The target is a DUF1579 domain-containing protein from the Bacteroidota/Chlorobiota group.

Target sequence: MKKLVFISLLALSSVSVFSQEHFKELNFLIGKWQGVESGVAGDGIGFRTYEYDLNDHYIFLKNQSSFPISEQKPIGEVHRNVGIFSYNSNTSAIVLREFHVEGFTNVYELDRKLSSSEKLVFITREIENNPGNWKARSTINKISGDEFIETFEIAFDGENYKPFLKNHWHRVR

Starting nanobody, numbered sequentially along the chain: QVQLVESGGGLVQAEGSLRLSCLVSGDVDPLVNAGWYRQAPGKQREFVARIGLFGGTFYADSVRGRFTISKDNSKKTLYLQMGSLQPEDTAVYYCRLDDGDSYWGQGTQVTVSS

Predicted complex (target, then binder):
């Protein structure tokens, strides 16, 4: 028992130093979140997790949004997406790939010029399986360690972003 | 101003097929919340199908597997492919667009004979 605890502690220390250096501005996201969604897509409730995996080389995102029955959504809606954050050491880029139940994939890169410790701006470099030339911008505004606001915008012409949805996220124990 | 014009209705025999079209004109974004509704004589208007911005489709249980909604954003056109039609599908079919404001077409009659 003491031998297993010692080995686990050493392994965690080495991996933690590596992940902290490359993903430090994302570390506050780790955990479980409940959100309130609004915007053109309608009003809904979200559940999201962010977890390190594969020896802390990646952060995995799982999301489910539920929209109740409304005039805009007469039978309601459940939307699922999953994502993976990775670090490209060749370019020093943080990349987020998000896979959606509709079959499209947003390949985001963190924009370091627009980002800070309190604001993370992700802009697509590619949207797979989308027939347009659209771009997407996802902005995370950190309010505290337990609260953030997320906005999602679409540039249908590839240039002029319009708001599509907003999520107000609170940490769940 | 936004206008919606349905077409493609008509008389068809049971088990037949029809394709409805809805041409959207005016200053609108790509079809964000677009759908089809229908109203049979003496009944309330009911939901048929909806397609989201990114192509997710949603159907009333009564038409699932028989009807297919689709869109062409470049043509600003919404489609409803109706197969295995039954007399119960007889109704006026309306397209709807919701971009913060709600817009409705004038409807197209579909009549399914036995």
């Amino acid at each position: 028992m003491k031998k297993l605890v010692f080995i686990s502690l050493l392994a965690l220390s080495s991996v933690s130093v590596f992940s902290q250096e490359h993903f430090k501005e994302l570390n506050f996201l780790i955990g479980k979140w409940q959100g309130v969604e609004s915007g053109v897509a309608g009003d809904g409730i979200g559940f999201r997790t962010y977890e390190y995996d594969l020896n802390d080389h990646y952060i995995f995102l799982k999301n489910q949004s539920s929209f109740p029955i409304s005039e805009q959504k007469p039978i309601g809606e459940v939307h699922r997406n999953v994502g993976i954050f990775s670090y490209n050491s060749n370019t020093s880029a943080i990349v987020l790939r998000e896979f959606h139940v509709e079959g499209f994939t947003n390949v985001y890169e963190l924009d370091r010029k627009l980002s800070s410790s309190e604001k993370l701006v992700f802009i697509t470099r590619e949207i797979e399986n989308n027939p347009g030339n659209w771009k997407a911008r996802s902005t995370i505004n950190k309010i505290s360690g337990d609260e953030f606001i997320e906005t999602f915008e679409i540039a249908f012409d590839g240039e002029n972003y319009k708001p599509f949805l907003k999520n107000h996220w609170h940490r769940v124990r | 101003q936004v206008q919606l014009v349905e077409s493609g209705g008509g008389l068809v025999q049971a088990e037949g097929s029809l394709r409805l079209s809805c041409l959207v004109s005016g200053d609108v974004d790509p079809l964000v919340n677009a759908g089809w509704y229908r109203q049979a004589p003496g009944k309330q208007r009911e939901f048929v199908a909806r397609i989201g911005l990114f192509g997710g489709t949603f159907y009333a249980d009564s038409v699932r597997g028989r009807f297919t909604i689709s869109k062409d954003n470049s043509k600003k056109t919404l489609y409803l492919q109706m197969g295995s039609l039954q007399p119960e599908d007889t109704a006026v079919y309306y397209c709807r667009l919701d971009d913060g404001d709600s817009y409705w077409g004038q409807g197209t009659q579909v009549t399914v004979s036995s």

All structures and binding effects here are computed, not measured, and may be mistaken.

What do the binder swaps N33->D in CDR1 and D99->N in CDR3 do together? N33 hydrogen-bonds to the backbone of target V40, while D99 has no lasting contact. Predicted affinity increases, and both swaps are kept. D33 hydrogen-bonds to target Q72 and forms a salt bridge with K73, despite the like charge of E77 nearby. N99 makes no steady contact, so the salt bridge is the likelier cause, though neither swap is tested alone.

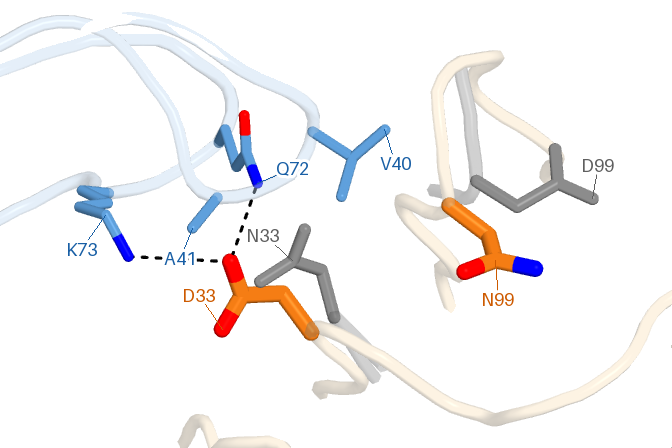
N33->D and D99->N near target V40, Q72 and K73, with old side chains gray, new ones orange and target residues blue. These views use one predicted model apiece and draw its polar contacts as dashes; only those that persist from model to model count as bonds in the text.

How does the binder respond to P30->Q with F58->L? P30 in CDR1 rests on target F156, and F58 in CDR2 lies against I75 and E77. The pair is predicted to be severely damaging, leaving no reliable placement of the binder. Losing proline's rigidity or phenylalanine's broad face could be responsible.

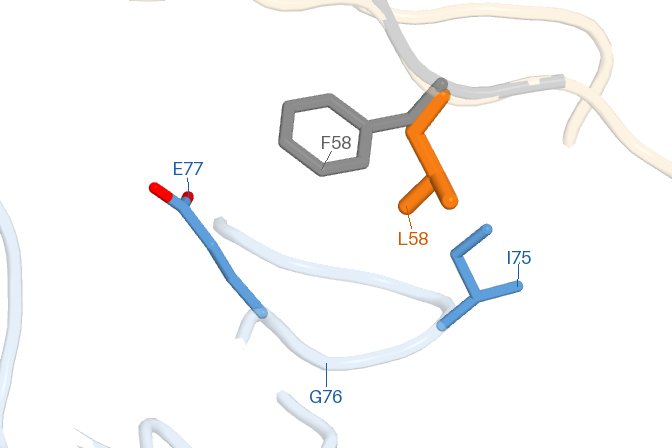
F58->L overlaid on the earlier pose, beside target I75 and E77.

What about V32->G with R50->Y? Binder V32 touches target F164, and R50 in CDR2 lies against K73 while pairing with E77. Predicted affinity decreases sharply, and the model cannot settle on a complex. A hydrophobic contact and a salt bridge are removed at once, so either loss may matter.

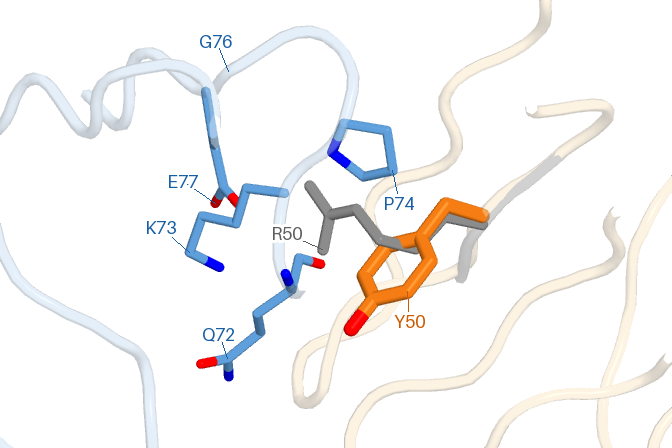
R50->Y overlaid on the earlier pose, near target K73 and E77.

Does G100->Y in CDR3 change things? The binder's glycine only grazes target V40. This swap is computed to be highly unfavorable. Y100 packs against V40 and hydrogen-bonds to the backbone of target P163, but binder D33 stops packing on Q72 and binder F54 leaves I154. The ring may gain its contacts by displacing the other loops.

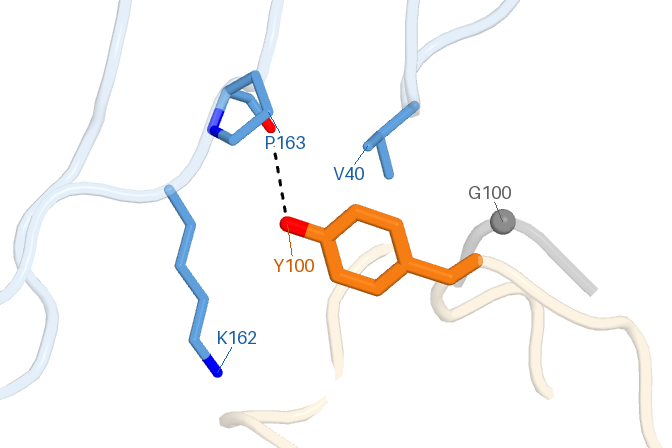
G100->Y with target V40, K162 and P163.

What happens with L53->V in CDR2? The leucine sits against the target's aromatic W134, F156 and F164. The swap is predicted to be advantageous and is carried forward. V53 keeps W134 and F164, so added contact is not the explanation. Perhaps the shorter, less flexible side chain fits this patch more easily.

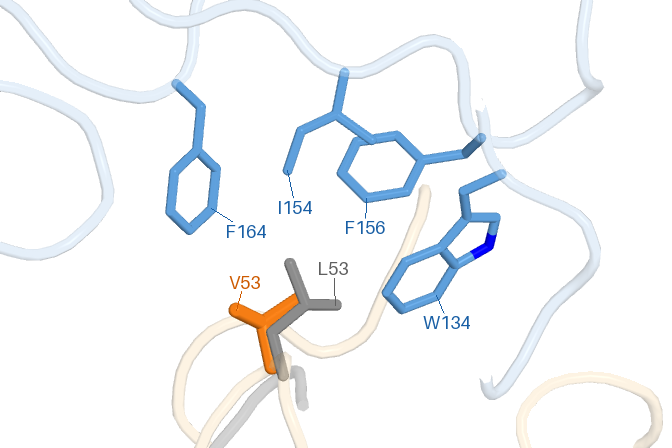
L53->V among target W134, F156 and F164.

How do D29->E and F58->Y fare together? Binder D29 in CDR1 brushes target F156 and K162, and F58 rests on I75 and E77. The pair is predicted to be tolerated, with no clear gain, and is not kept. Both new residues make the same contacts as the old, as might be expected when charge and ring are preserved.

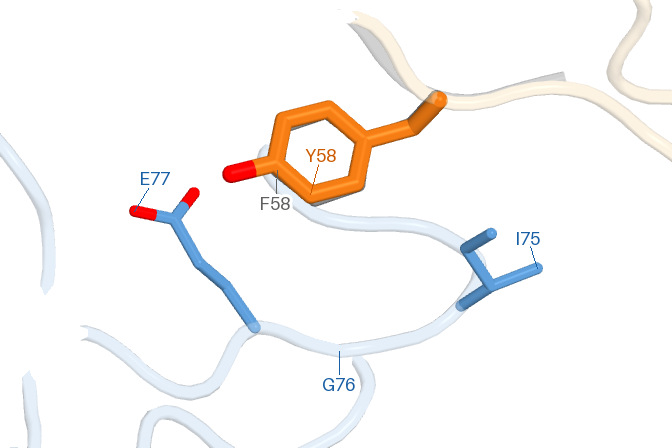
F58->Y beside target I75, G76 and E77.

And if F58->Y comes with R96->H? Binder F58 covers target I75 and E77, while R96 in CDR3 forms a salt bridge with E71. This design is expected to hurt binding badly and yields no trustworthy pose. Since Y58 was tolerated in the previous design, suspicion falls on histidine, which is shorter than arginine and mostly uncharged.

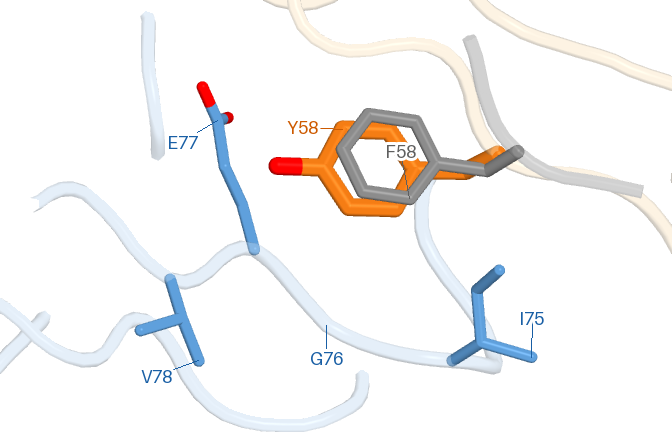
F58->Y near target I75, E77 and V78.

What does G100->Y do now that the binder carries V53? The glycine again has only slight contact with target V40. Predicted affinity drops steeply compared with the best design so far. Y100 reaches V40 and the P163 backbone as before, and binder D29 and R50 gain contacts, but binder F54 loses target F164. Both tyrosine designs disturb F54, which may outweigh their gains.

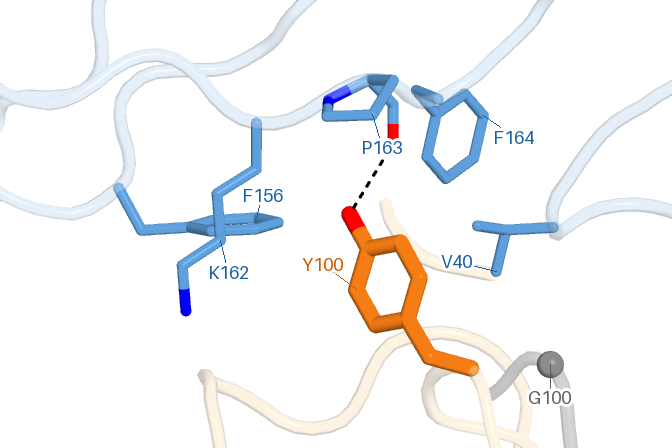
G100->Y near target V40, P163 and F164.

What follows from D33->E, which adds one carbon? Binder D33 holds target Q72 by a hydrogen bond and K73 by a salt bridge. The swap is computed to be strongly unfavorable. E33 only skims V40, Q72, K73 and F164, and binder F54 loses F164. The site seems to need the charge at aspartate's exact reach.

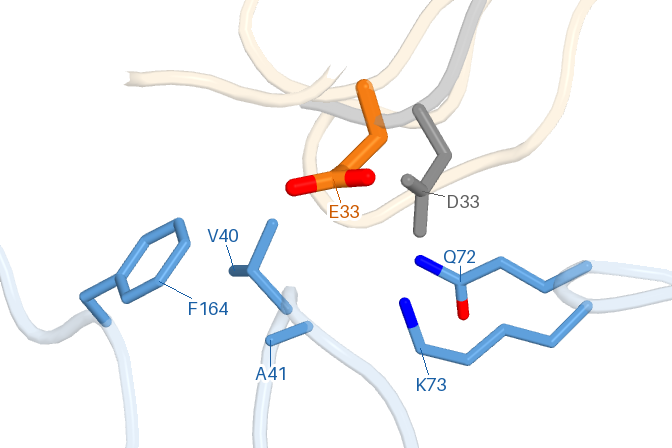
D33->E with target V40, Q72, K73 and F164.

How does V32->S play out? The binder's valine nestles against target V40 and F164. A large decrease in affinity is predicted, with no dependable bound arrangement. Small, polar serine probably cannot cover these nonpolar neighbors, and the same would apply to the earlier glycine.

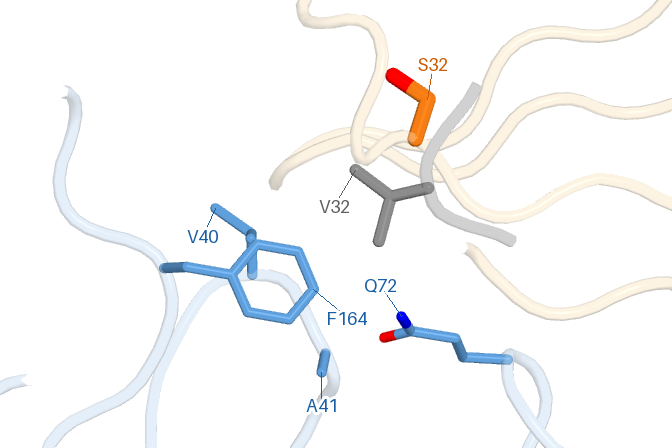
V32->S overlaid on the earlier pose, near target V40 and F164.

What comes of Y59->R with N99->D? Binder Y59 in CDR2 lightly touches target I75, and N99 is just within reach of V40. The pair is predicted to be very damaging. Both contacts stay faint, so they do not explain the result. Either charge could be at fault, or Y59 may support the nanobody's own structure.

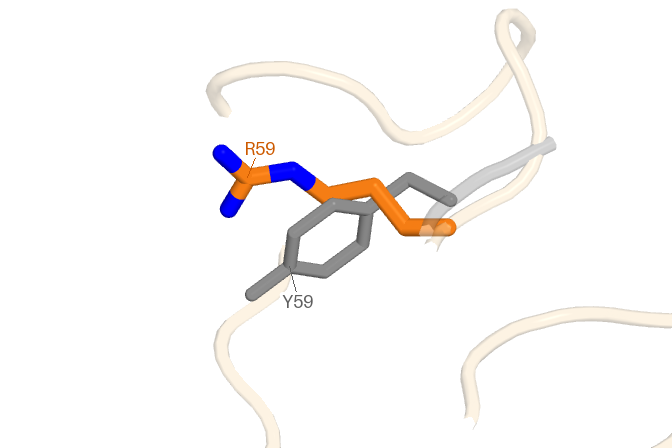
Y59->R, with no target residue close enough to be drawn.

What is the effect of F54->Y with R96->I? Binder F54 in CDR2 is surrounded by target E102, F104, W134, F152, I154 and F164, and R96 pairs with E71. Predicted affinity falls a long way, and no convincing complex emerges. A hydroxyl may suit the largely hydrophobic pocket poorly, and isoleucine cannot form the salt bridge, but the two effects cannot be separated.

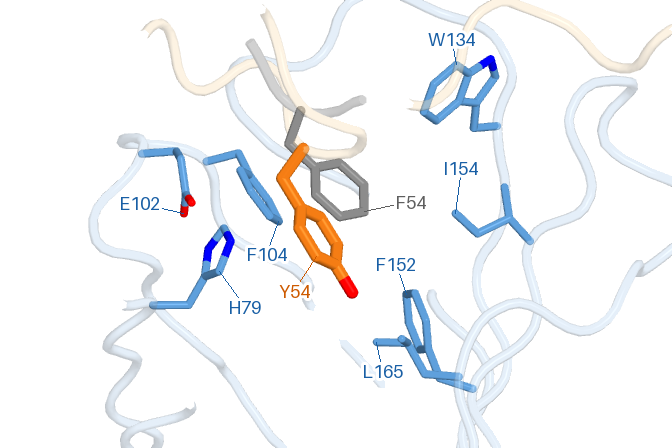
F54->Y among target F104, W134, F152 and I154.

Do D29->R and Y59->M make a difference? Binder D29 lies at the fringe of target F156 and K162, and Y59 at the fringe of I75. They are expected to hurt greatly, and the binder's position becomes uncertain. R29 might repel K162, or the loss of Y59, shared with the earlier Y59->R design, may be the cause.

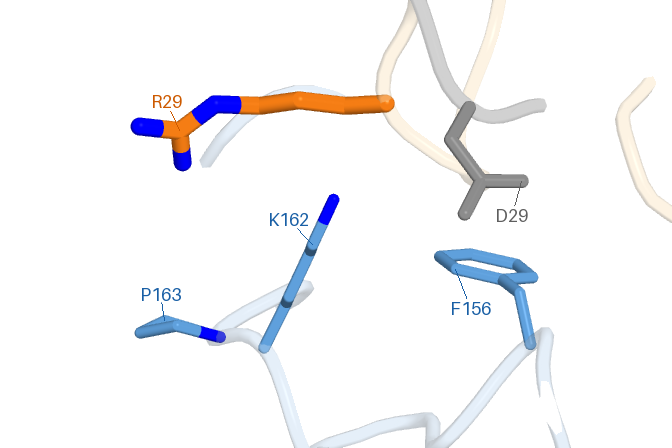
D29->R overlaid on the earlier pose, near target F156 and K162.

What does G56->R in CDR2 bring? This binder glycine hardly meets target E102. The swap is computed to be favorable and joins the best design so far. R56 hydrogen-bonds to the backbone of target V78 and packs against V101. Its long side chain probably helps by reaching surface that glycine left unused.

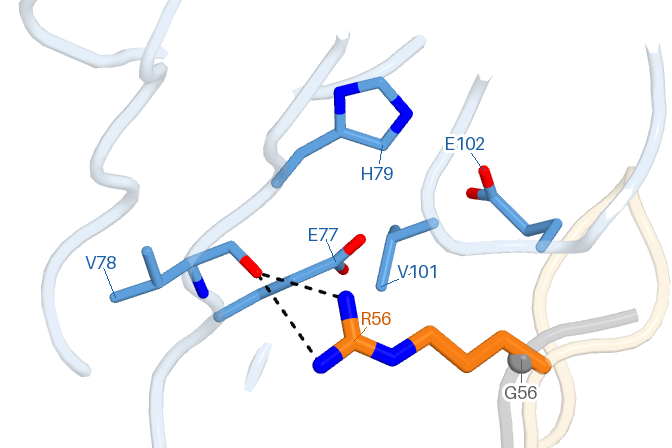
G56->R with target V78, V101 and E102.

Where does D33->I lead? The binder's aspartate bonds with target Q72 and K73 but sits near the negative E77. Predicted affinity decreases greatly. I33 touches only target A41, while binder R50 gains a hydrogen bond to the G76 backbone and R56 a salt bridge with E77. These apparently cannot replace the polar contacts that glutamate also lost.

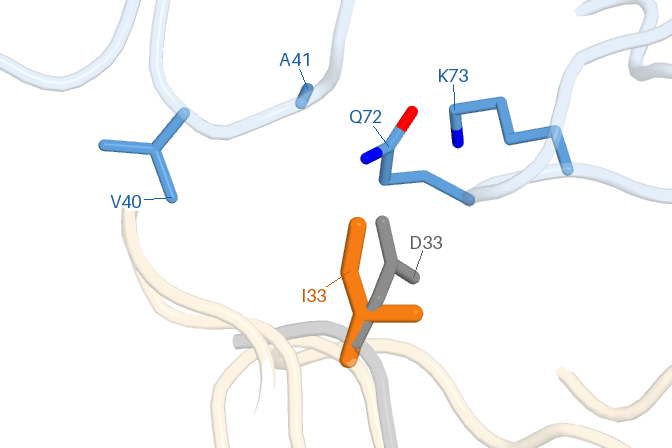
D33->I near target A41, Q72 and K73.

How about F58->Y with G100->H? Binder F58 lies on target I75 and E77, and G100 just brushes V40. The combination is computed to be unfavorable, although Y58 adds a hydrogen bond to E77 and H100 packs against V40. Given the tyrosine results at position 100, bulk there is the likelier cause.

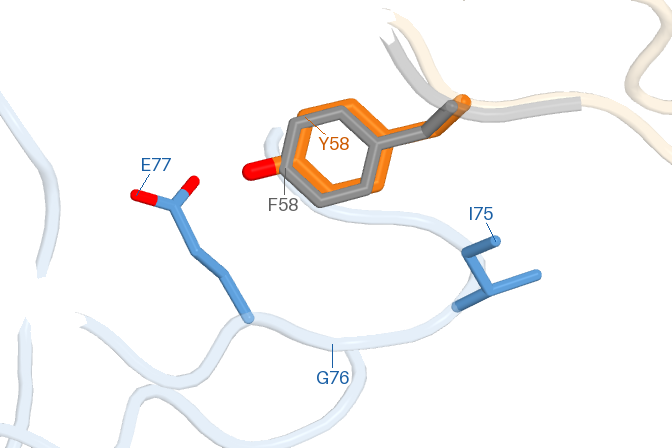
F58->Y with target I75, G76 and E77.

What does V32->I do? The binder's valine contacts target V40 and F164. Predicted affinity is essentially unchanged, so valine stays. I32 keeps both contacts and adds target F156, suggesting that either branched hydrophobic side chain is enough.

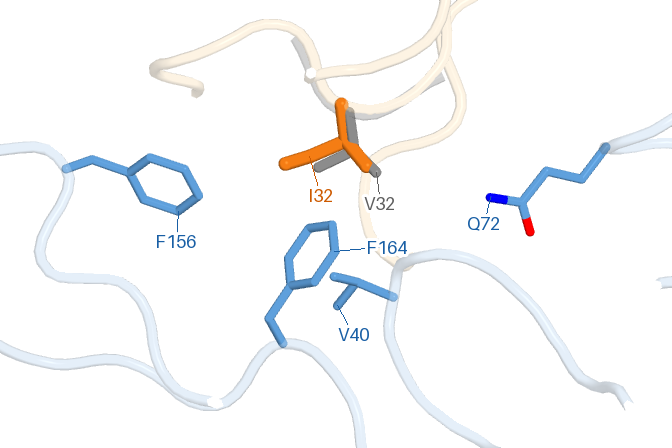
V32->I among target V40, F156 and F164.

The best design overall carries N33->D, L53->V, G56->R and D99->N. Its predicted binding is far better than that of the starting nanobody, with moderate confidence in the modelled interface.

Final sequence: QVQLVESGGGLVQAEGSLRLSCLVSGDVDPLVDAGWYRQAPGKQREFVARIGVFGRTFYADSVRGRFTISKDNSKKTLYLQMGSLQPEDTAVYYCRLDNGDSYWGQGTQVTVSS

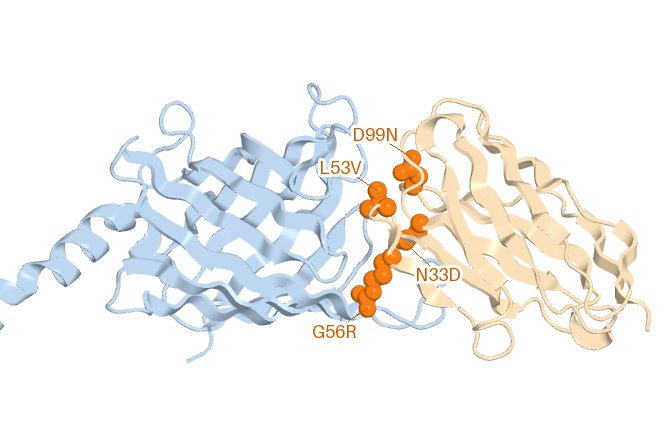
The final complex, with the target pale blue, the binder pale orange and side chains that differ from the start as orange spheres.

The predictions favor a binder that covers the target's aromatic patch with hydrophobic side chains: valine or isoleucine at 32, valine over leucine at 53, and P30 against target F156. Binder F54 fills the pocket around target F104, W134 and I154, though it and P30 are only changed in paired swaps. Along the target's loop from E71 to E77, binder framework residues Y37 and F47 rest on P74, and a ring at 58 lies on I75.

The favored polar contacts are binder D33 with target Q72 and K73, and binder R56 with the V78 backbone. Binder R50 and R96, paired with target E77 and E71, also look worth keeping, again on evidence from paired swaps. The predictions argue against a longer or nonpolar residue at 33, a small polar one at 32, a bulky ring at 100 and, less certainly, replacing Y59. Extra contacts alone do not ensure a predicted gain, especially when existing ones are lost.